The starting design was a 75-residue minibinder with two helices, both resting against a site-specific integrase from an uncultured Oscillibacter species.

The target sequence, possibly a single domain of the protein, was: MAKAKKRADGRYCAQIYLGRDENGKRQYKSVYAKSPAELKEKETAVRLQLGRGLDVLAQRDSLAAWADDWLRLKEREHITCRQMDNYRRAVKLWKEELQGYEIGQVRADDIERVLLTLADQGLSQRTVSLYRSAIRQILRRAVGRVIPANPAEQVELT

The starting binder was: SEREFRRATRERRRAADEFLEAFRRLQAAELAAQSGSPEDIRNAAEALGPFLQAERNYNDALERWKEAKRRYRSQ

This is the structural model for those sequences.
């Protein structure tokens, strides 16, 4: 619970813990207001935004959740039932092969390994391409939000 | 060689982890800066450099990994 302190200038201040930086040092945010009620409102808003950013990122880090969200968006597009079934199969594959993965744990070599295994099992180049396209699109939506780069864009297959 | 490829893989994974961590720190700092506090705005600006360095490190490690993979697979 952040402490509410009245400053010499009549404003109130509270500190909110932000976590640790790259050196392990704790980081804090100061919030100021002219009244205790305003301070509480600002603190609550910052905690909700920060908690949503940090806690939602942790909750939204699941590859499975991002894959399911992507699939729901595809269902709203004007695509054929056959293409939609193809996407459902692709999402099922990626959720199974990368079960339990956080989206930030997905590496380019993980994606390549799965795709090469499918090719070795005799799946057509078209099918392997479809699965590659699906994971690329799933991860693309996460770039800039929960991951900084799309590992599927770094896969090199012949 | 296989030893080179394994080392490059470990380095790529480490760089990816550091890039993600730097990204999360930048995001948290930018969110905090929405308050308008001069301190928070400065902290967000200061988080940008480490993020860009982590991005460069990741890209470099990825290229080294690709090269090591090609050499390993050519044997």
């Amino acid at each position: 619970m952040a402490k509410a302190k009245k400053r010499a200038d009549g404003r109130y201040c509270a500190q909110i813990y932000l976590g640790r930086d790259e050196n392990g040092k704790r980081q804090y945010k100061s919030v100021y207001a002219k009244s205790p009620a305003e301070l509480k409102e600002k603190e609550t808003a910052v905690r909700l935004q920060l908690g949503r950013g940090l806690d939602v990122l942790a909750q939204r880090d699941s590859l499975a959740a991002w894959a399911d969200d992507w699939l729901r968006l595809k269902e709203r597009e004007h695509i054929t039932c056959r293409q939609m079934d193809n996407y459902r199969r692709a999402v099922k594959l990626w959720k199974e092969e990368l079960q339990g993965y956080e989206i930030g744990q997905v590496r380019a070599d993980d994606i390549e390994r799965v795709l090469l295994t499918l090719a070795d099992q005799g799946l057509s180049q078209r099918t392997v391409s479809l699965y590659r396209s699906a994971i690329r699109q799933i991860l693309r939506r996460a770039v800039g939000r929960v991951i900084p780069a799309n590992p599927a864009e770094q896969v090199e297959l012949t | 060689s296989e030893r080179e490829f394994r080392r490059a893989t470990r380095e790529r994974r480490r760089a990816a982890d550091e890039f993600l961590e730097a990204f999360r720190r930048l995001q948290a700092a930018e969110l905090a800066a929405q308050s308008g506090s001069p301190e928070d705005i400065r902290n967000a600006a200061e988080a940008l450099g480490p993020f860009l360095q982590a991005e460069r490190n990741y890209n470099d490690a990825l290229e080294r990994w690709k090269e090591a993979k090609r050499r390993y697979r050519s044997q």

Nothing here was measured at the bench: the structures and the changes in binding all came from computation.

On the binder's first helix, Phe23 lay across the target's Gly144 to Pro148 loop, Phe19 met that same proline, and Leu20 sat against target Gly104. Binder Gln27 hydrogen-bonded to the backbone of target Arg145. Binder Arg12 and Arg13 formed salt bridges with target Asp109, as binder Asp17 did with target Arg107. From the second helix, Leu62 touched target Gln154 and Lys69 paired with target Glu112. Each candidate was built on and compared with the reference, meaning the best design up to that point. All mutations were in the binder.

The first candidate combined Ala16 to Pro, Leu62 to Met and Arg73 to Lys, and it scored below the starting design. It could not be placed reliably on the target. Only Leu62 had made a steady contact, but proline lacks the backbone NH that a helix needs, so distortion of the first helix was a plausible cause.

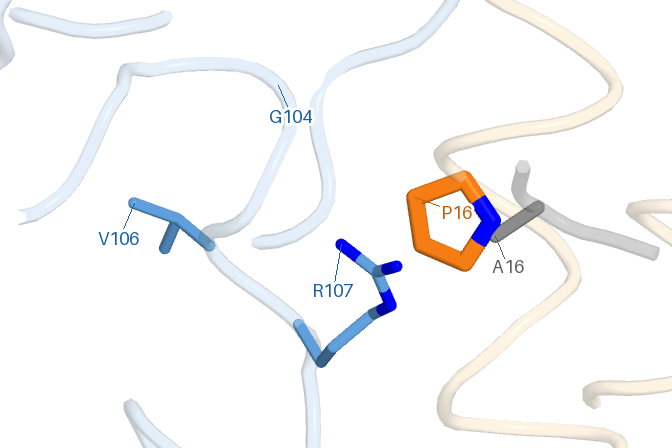
Ala16 to Pro, overlaid on the earlier pose near target Gly104, Val106 and Arg107, with the old side chain gray, the new one orange and target residues blue. The close-ups each come from a single predicted structure, whose polar contacts are dashed; a bond that most other predictions lack is treated as absent in the text.

Gln34 to His, Lys69 to Glu and Arg70 to Glu were together computed to be unfavorable. No dependable complex emerged. Positions 34 and 70 had lacked stable partners, whereas Lys69 had paired with target Glu112, so the charge reversal there may have turned attraction into repulsion.

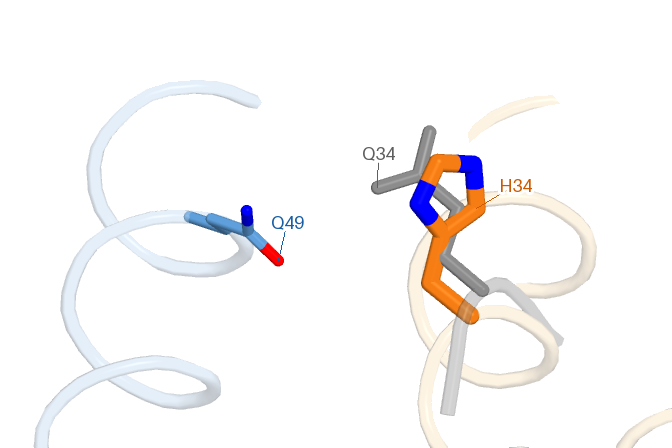
Gln34 to His, overlaid on the earlier pose beside target Gln49.

With Arg24 to Lys, Ala32 to Met and Phe51 to Ala, the design was predicted to bind worse. Its placement became uncertain, which the contacts hardly explained, since only Phe51 had even grazed the target, at Pro148. Losing that ring might have loosened the binder's own packing.

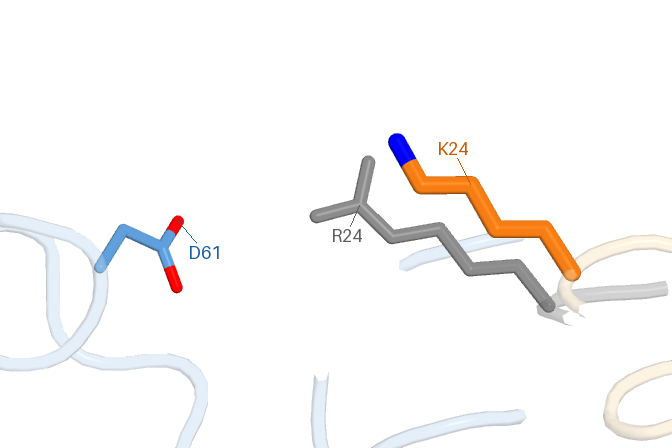
Arg24 to Lys, shown with target Asp61.

A candidate carrying Arg12 to Ser, Gln27 to Met and Asp40 to Gly scored far above the start and became the reference. Ser12 gave up the salt bridge to target Asp109, Met27 exchanged the backbone hydrogen bond for a light touch on target Gly144, and position 40 stayed out of contact. However, the binder shifted: its Thr9 reached target Asp109, its Arg13 gained a salt bridge to target Asp110, and its Trp65 settled against target Ala108. The new seating probably accounted for the gain, though no single mutation could be credited.

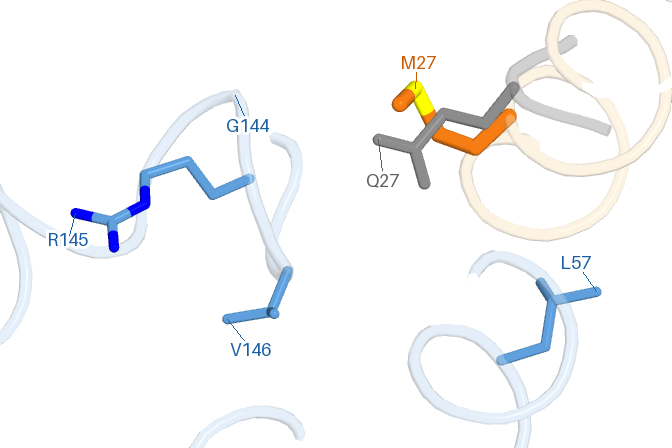
Gln27 to Met, with target Leu57, Gly144, Arg145 and Val146.

Next came Leu20 to Ile, Arg24 to Leu, Tyr58 to Thr and Lys69 to Met, a set computed to be strongly unfavorable. The binder had no convincing position on the target. Methionine could not keep Lys69's salt bridge to target Glu112, and beta-branched isoleucine may have fitted target Gly104 less well than leucine. Tyr58 had only brushed target Ala149 and Pro151.

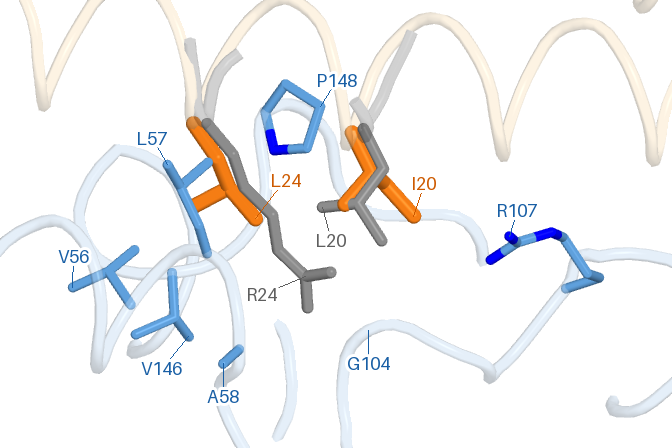
Leu20 to Ile and Arg24 to Leu, overlaid on the earlier pose near target Gly104, Arg107, Val146 and Pro148.

Ser12 to Tyr, Leu31 to Phe and Gln34 to Arg scored about level with the reference and were not kept. In a shifted pose, Tyr12 lay against target Arg107 and Ala108 and hydrogen-bonded to the latter's backbone, where serine had held nothing. Arg34 skimmed target Gln49, and Phe31 found no partner. The added contacts thus brought no net predicted benefit.

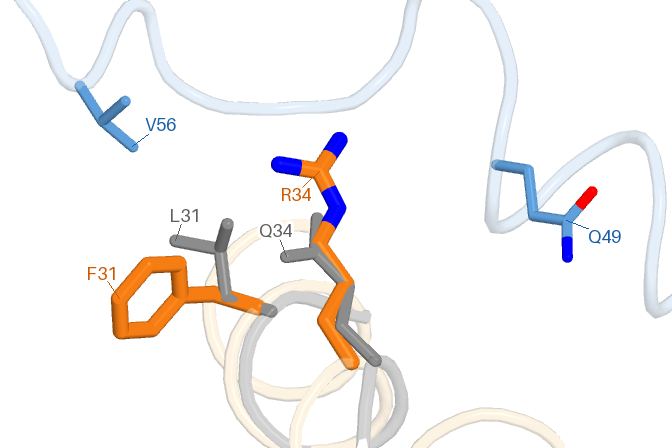
Leu31 to Phe and Gln34 to Arg near target Gln49 and Val56, with the old binder overlaid on the new pose.

The candidate with Phe19 to Ile, Arg24 to Gln, Tyr58 to Trp and Leu62 to Gly was predicted to bind worse. Ile19 still met target Pro148, and Trp58 leaned on target Ala149 and Gln154, but Gly62 scarcely reached that glutamine. As the binder moved, its Lys66 left target Gln154 for Glu156, which binder Arg70 also engaged. Those gains may not have repaid the lost hydrogen bond from Lys66 or the cost of glycine in a helix.

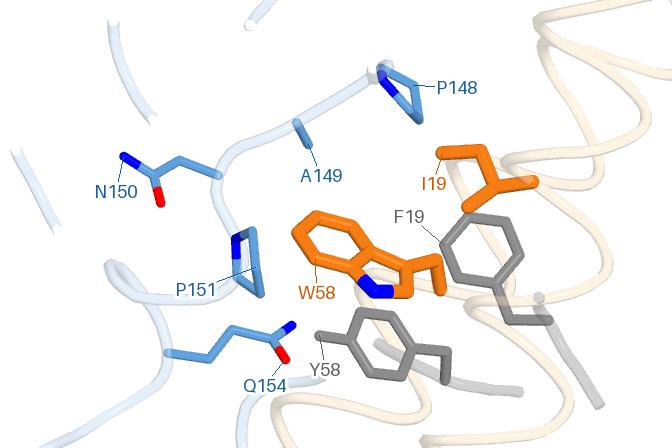
Tyr58 to Trp and Phe19 to Ile, with target Pro148, Ala149, Pro151 and Gln154.

Phe19 to Asn, Met27 to Phe, Lys66 to Gln and Arg73 to Leu scored far below the reference. The pose changed, with Phe27 against target Tyr17. Asn19 remained on target Pro148, though a small polar amide was probably a poor substitute for an aromatic ring. Gln66 hydrogen-bonded to the backbone of target Gln154, and Leu73 lost arginine's salt bridge to target Glu112. Removing two positive charges near acidic target residues likely contributed.

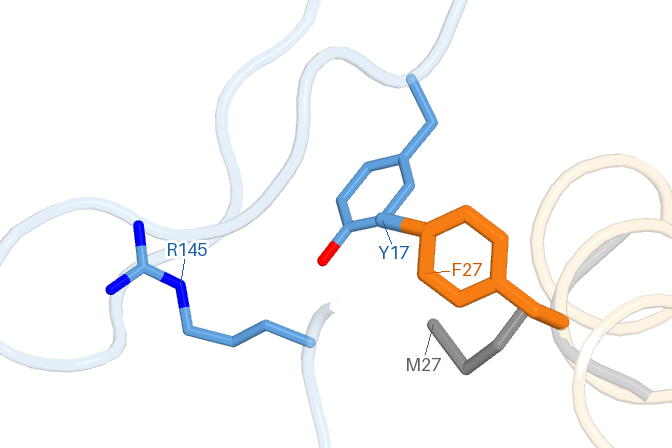
Met27 to Phe near target Tyr17 and Arg145, with the old binder overlaid on the new pose.

Much worse binding was predicted for Phe23 to Met, Ala32 to Glu and Glu46 to Arg. The complex could not be modelled with confidence. Of the three original residues, only Phe23 had held the target, spanning its Gly144 to Pro148 loop, which suggested that flexible methionine could not replace a broad, flat ring there.

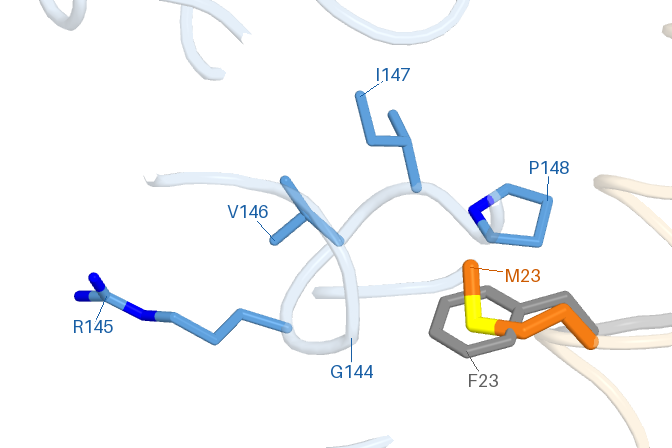
Phe23 to Met, overlaid on the earlier pose against target Gly144 through Pro148.

Combining Phe19 to Gly, Ser35 to Arg, Ser37 to Asn and Lys66 to Gln was computed to be highly unfavorable. The binder shifted, and Gly19 kept only a trace of the contact with target Pro148. Gln66 again bonded to the backbone of target Gln154 without lysine's packing. Positions 35 and 37 stayed clear of the target, making 19 and 66 the likelier causes.

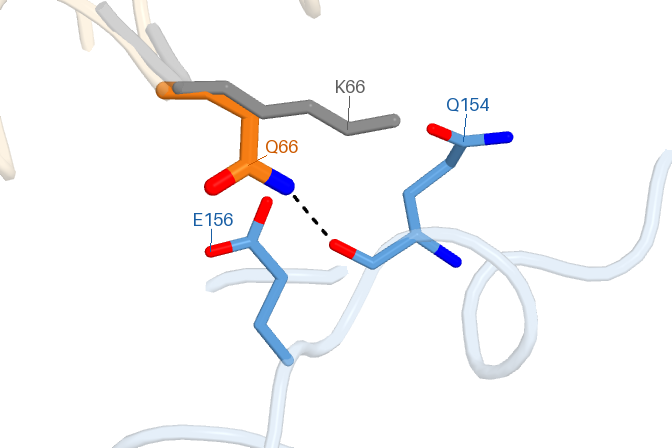
Lys66 to Gln, with target Gln154 and Glu156.

Another candidate introduced Glu21 to Leu, Leu31 to Pro, Trp65 to Phe and Lys66 to Gly, and it scored far below the reference. In the altered pose, Phe65 retained target Asp109 and Glu112 but no longer reached Ala108, while Gly66 let go of target Gln154. Positions 21 and 31 made no lasting contact. Proline in one helix and glycine in the other may also have destabilized the fold.

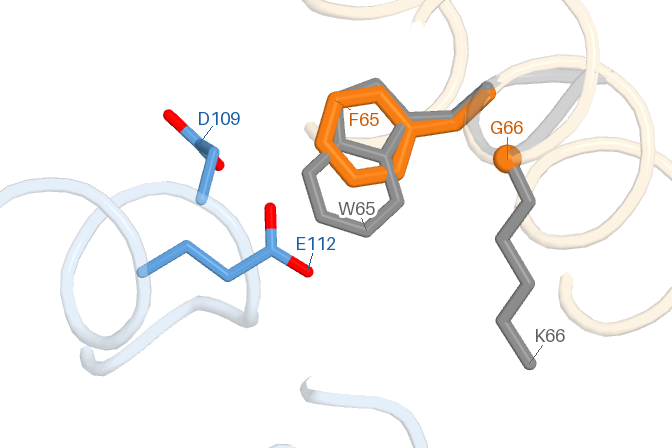
Trp65 to Phe and Lys66 to Gly near target Asp109 and Glu112, with the old binder overlaid on the new pose.

With Arg13 to Tyr, Phe19 to His and Leu20 to Arg, the design was predicted to bind far worse. No trustworthy arrangement was found. Tyrosine could not reproduce Arg13's salt bridges to target Asp109 and Asp110, and the other mutations put polar groups where hydrophobic ones had covered target Pro148 and Gly104. Any of them could have been responsible.

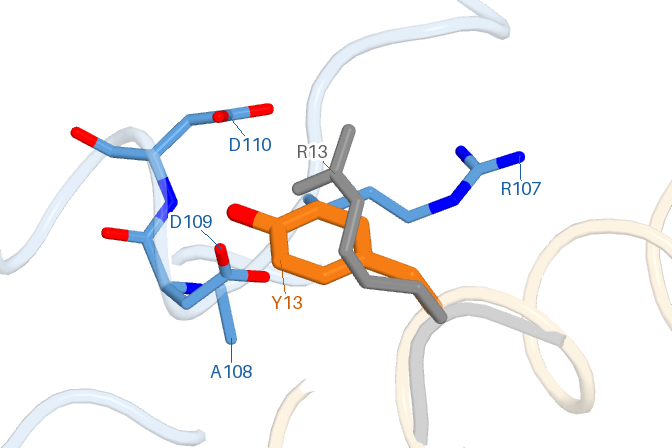
Arg13 to Tyr, overlaid on the earlier pose beside target Arg107 through Asp110.

Arg13 to Ala, Leu20 to Arg, Phe23 to Glu and Glu39 to Trp were computed to be very unfavorable as a group. The binding mode was again unresolved. Alanine removed the charge that had paired with both target aspartates, and keeping the old pose would presumably have meant burying charges against target Gly104 and the Gly144 to Pro148 loop.

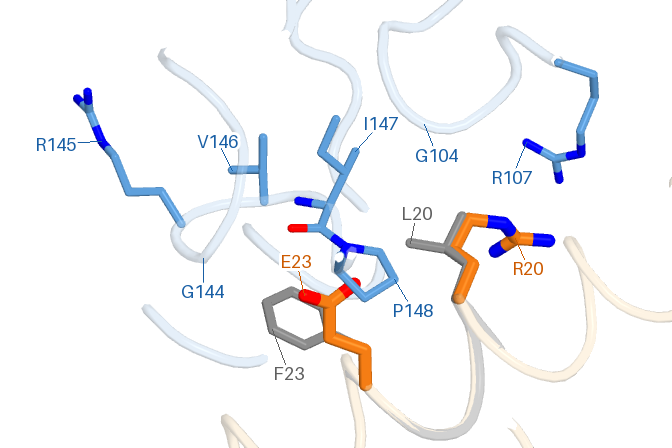
Phe23 to Glu and Leu20 to Arg, overlaid on the earlier pose near target Gly104, Arg107 and Gly144 through Pro148.

The candidate with Ser12 to Tyr, Met27 to Gln, Gln34 to Arg and Leu62 to Val was predicted to bind better and became the reference. Tyr12 again lay on target Arg107 and Ala108 with its backbone hydrogen bond, and Gln27 restored the bond to the backbone of target Arg145. Val62 stayed on target Gln154, while Arg34 had no stable partner. A shift brought binder Tyr58 onto target Ala149 and gave binder Lys66 a salt bridge to target Glu156. Because Tyr12 and Arg34 had brought no gain alongside Phe31, the difference may have come from Gln27, Val62 or keeping Leu31.

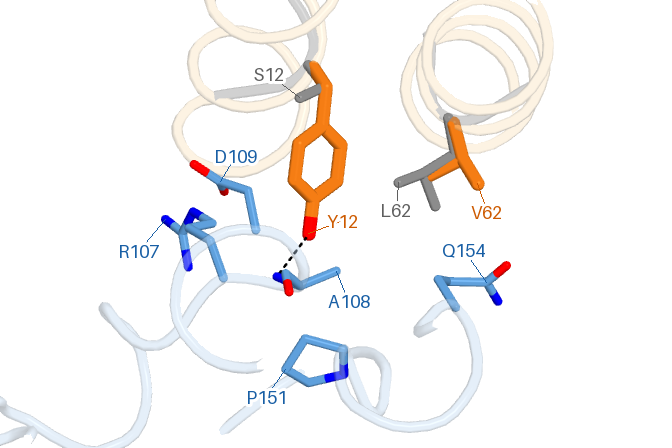
Ser12 to Tyr and Leu62 to Val near target Arg107, Ala108, Pro151 and Gln154, with the old binder overlaid on the new pose.

Ala16 to Lys, Phe19 to Arg, Lys66 to His and Arg73 to Gln scored far below this reference. The binder no longer docked convincingly. Ala16 had nestled against target Arg107, where lysine would probably be crowded and repelled, and Phe19 had covered target Pro148. The other two mutations removed the charges that had paired with target Glu156 and Glu112.

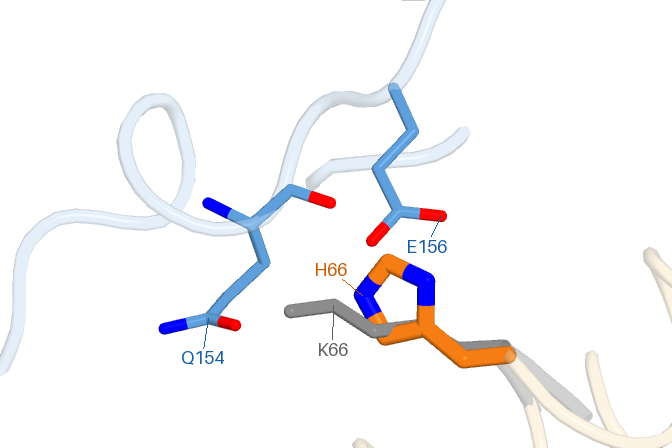
Lys66 to His, overlaid on the earlier pose beside target Gln154 and Glu156.

A set of Leu20 to Ala, Arg24 to Tyr and Val62 to Thr was computed to be unfavorable. Ala20 lost target Gly104 and only grazed Pro148. Arg24 had by now formed a salt bridge with target Glu102, which tyrosine traded for a faint contact with Val146. Thr62 still rested on target Gln154, so the first-helix losses seemed the better explanation.

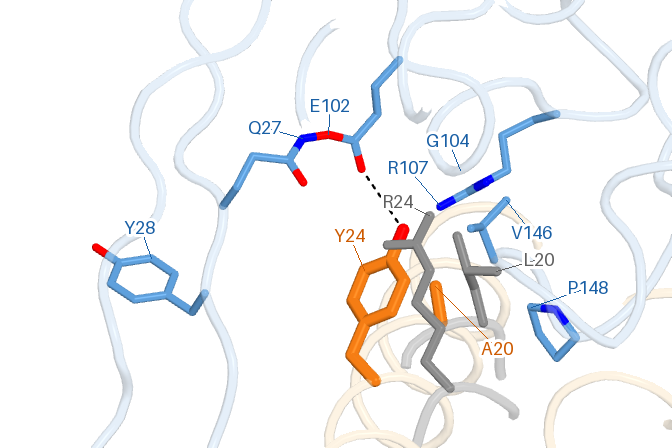
Leu20 to Ala and Arg24 to Tyr, with target Glu102, Gly104, Val146 and Pro148.

For Arg13 to Ser, Asp17 to Glu, Arg24 to Ile and Glu46 to Asp, the prediction was much worse binding. No clear placement was obtained. Serine and isoleucine could not maintain the arginines' salt bridges to target Asp109, Asp110 and Glu102. Glu17 kept its charge, although its extra length may have disturbed the pairing with target Arg107.

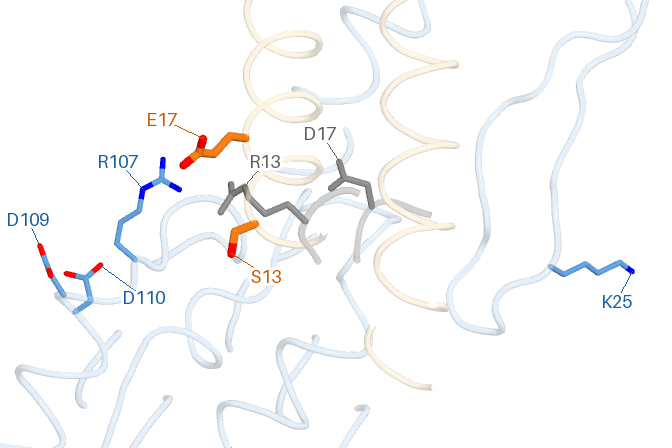
Arg13 to Ser and Asp17 to Glu, overlaid on the earlier pose near target Lys25, Arg107, Asp109 and Asp110.

The best design overall differed from the start by Arg12 to Tyr, Gln34 to Arg, Asp40 to Gly and Leu62 to Val. It scored far above the starting design, with a confidently predicted interface.

Its sequence was: SEREFRRATREYRRAADEFLEAFRRLQAAELAARSGSPEGIRNAAEALGPFLQAERNYNDAVERWKEAKRRYRSQ

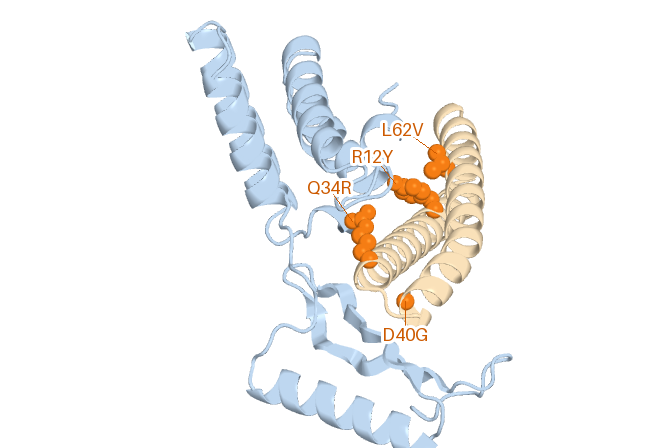
The whole final complex, with the target pale blue, the binder pale orange and side chains that differ from the start as orange spheres.

Against this target, the predictions favored a hydrophobic patch on the binder's first helix: aromatic Phe23 and Phe19 on the target's Gly144 to Pro148 loop, Leu20 on target Gly104 and a small Ala16 beside target Arg107. Around it they favored complementary charges, with binder Arg13 facing target Asp109 and Asp110, binder Asp17 facing target Arg107, and binder Arg24 facing target Glu102. Binder Tyr12 and Gln27 supplied hydrogen bonds to the target backbone, though both positions tolerated alternatives.

On the second helix, the preferred arrangement had a large Trp65 over target Ala108, Asp109 and Glu112, an aliphatic residue at 62 against target Gln154, and positive Lys66, Lys69 and Arg73 toward target Glu156 and Glu112. Because mutations always came in groups, these individual preferences remained inferences. The changes to avoid, as far as the predictions went, were shrinking or charging the hydrophobic patch, removing the positive partners of the target's acidic residues, and putting proline within the helices or glycine at contact positions.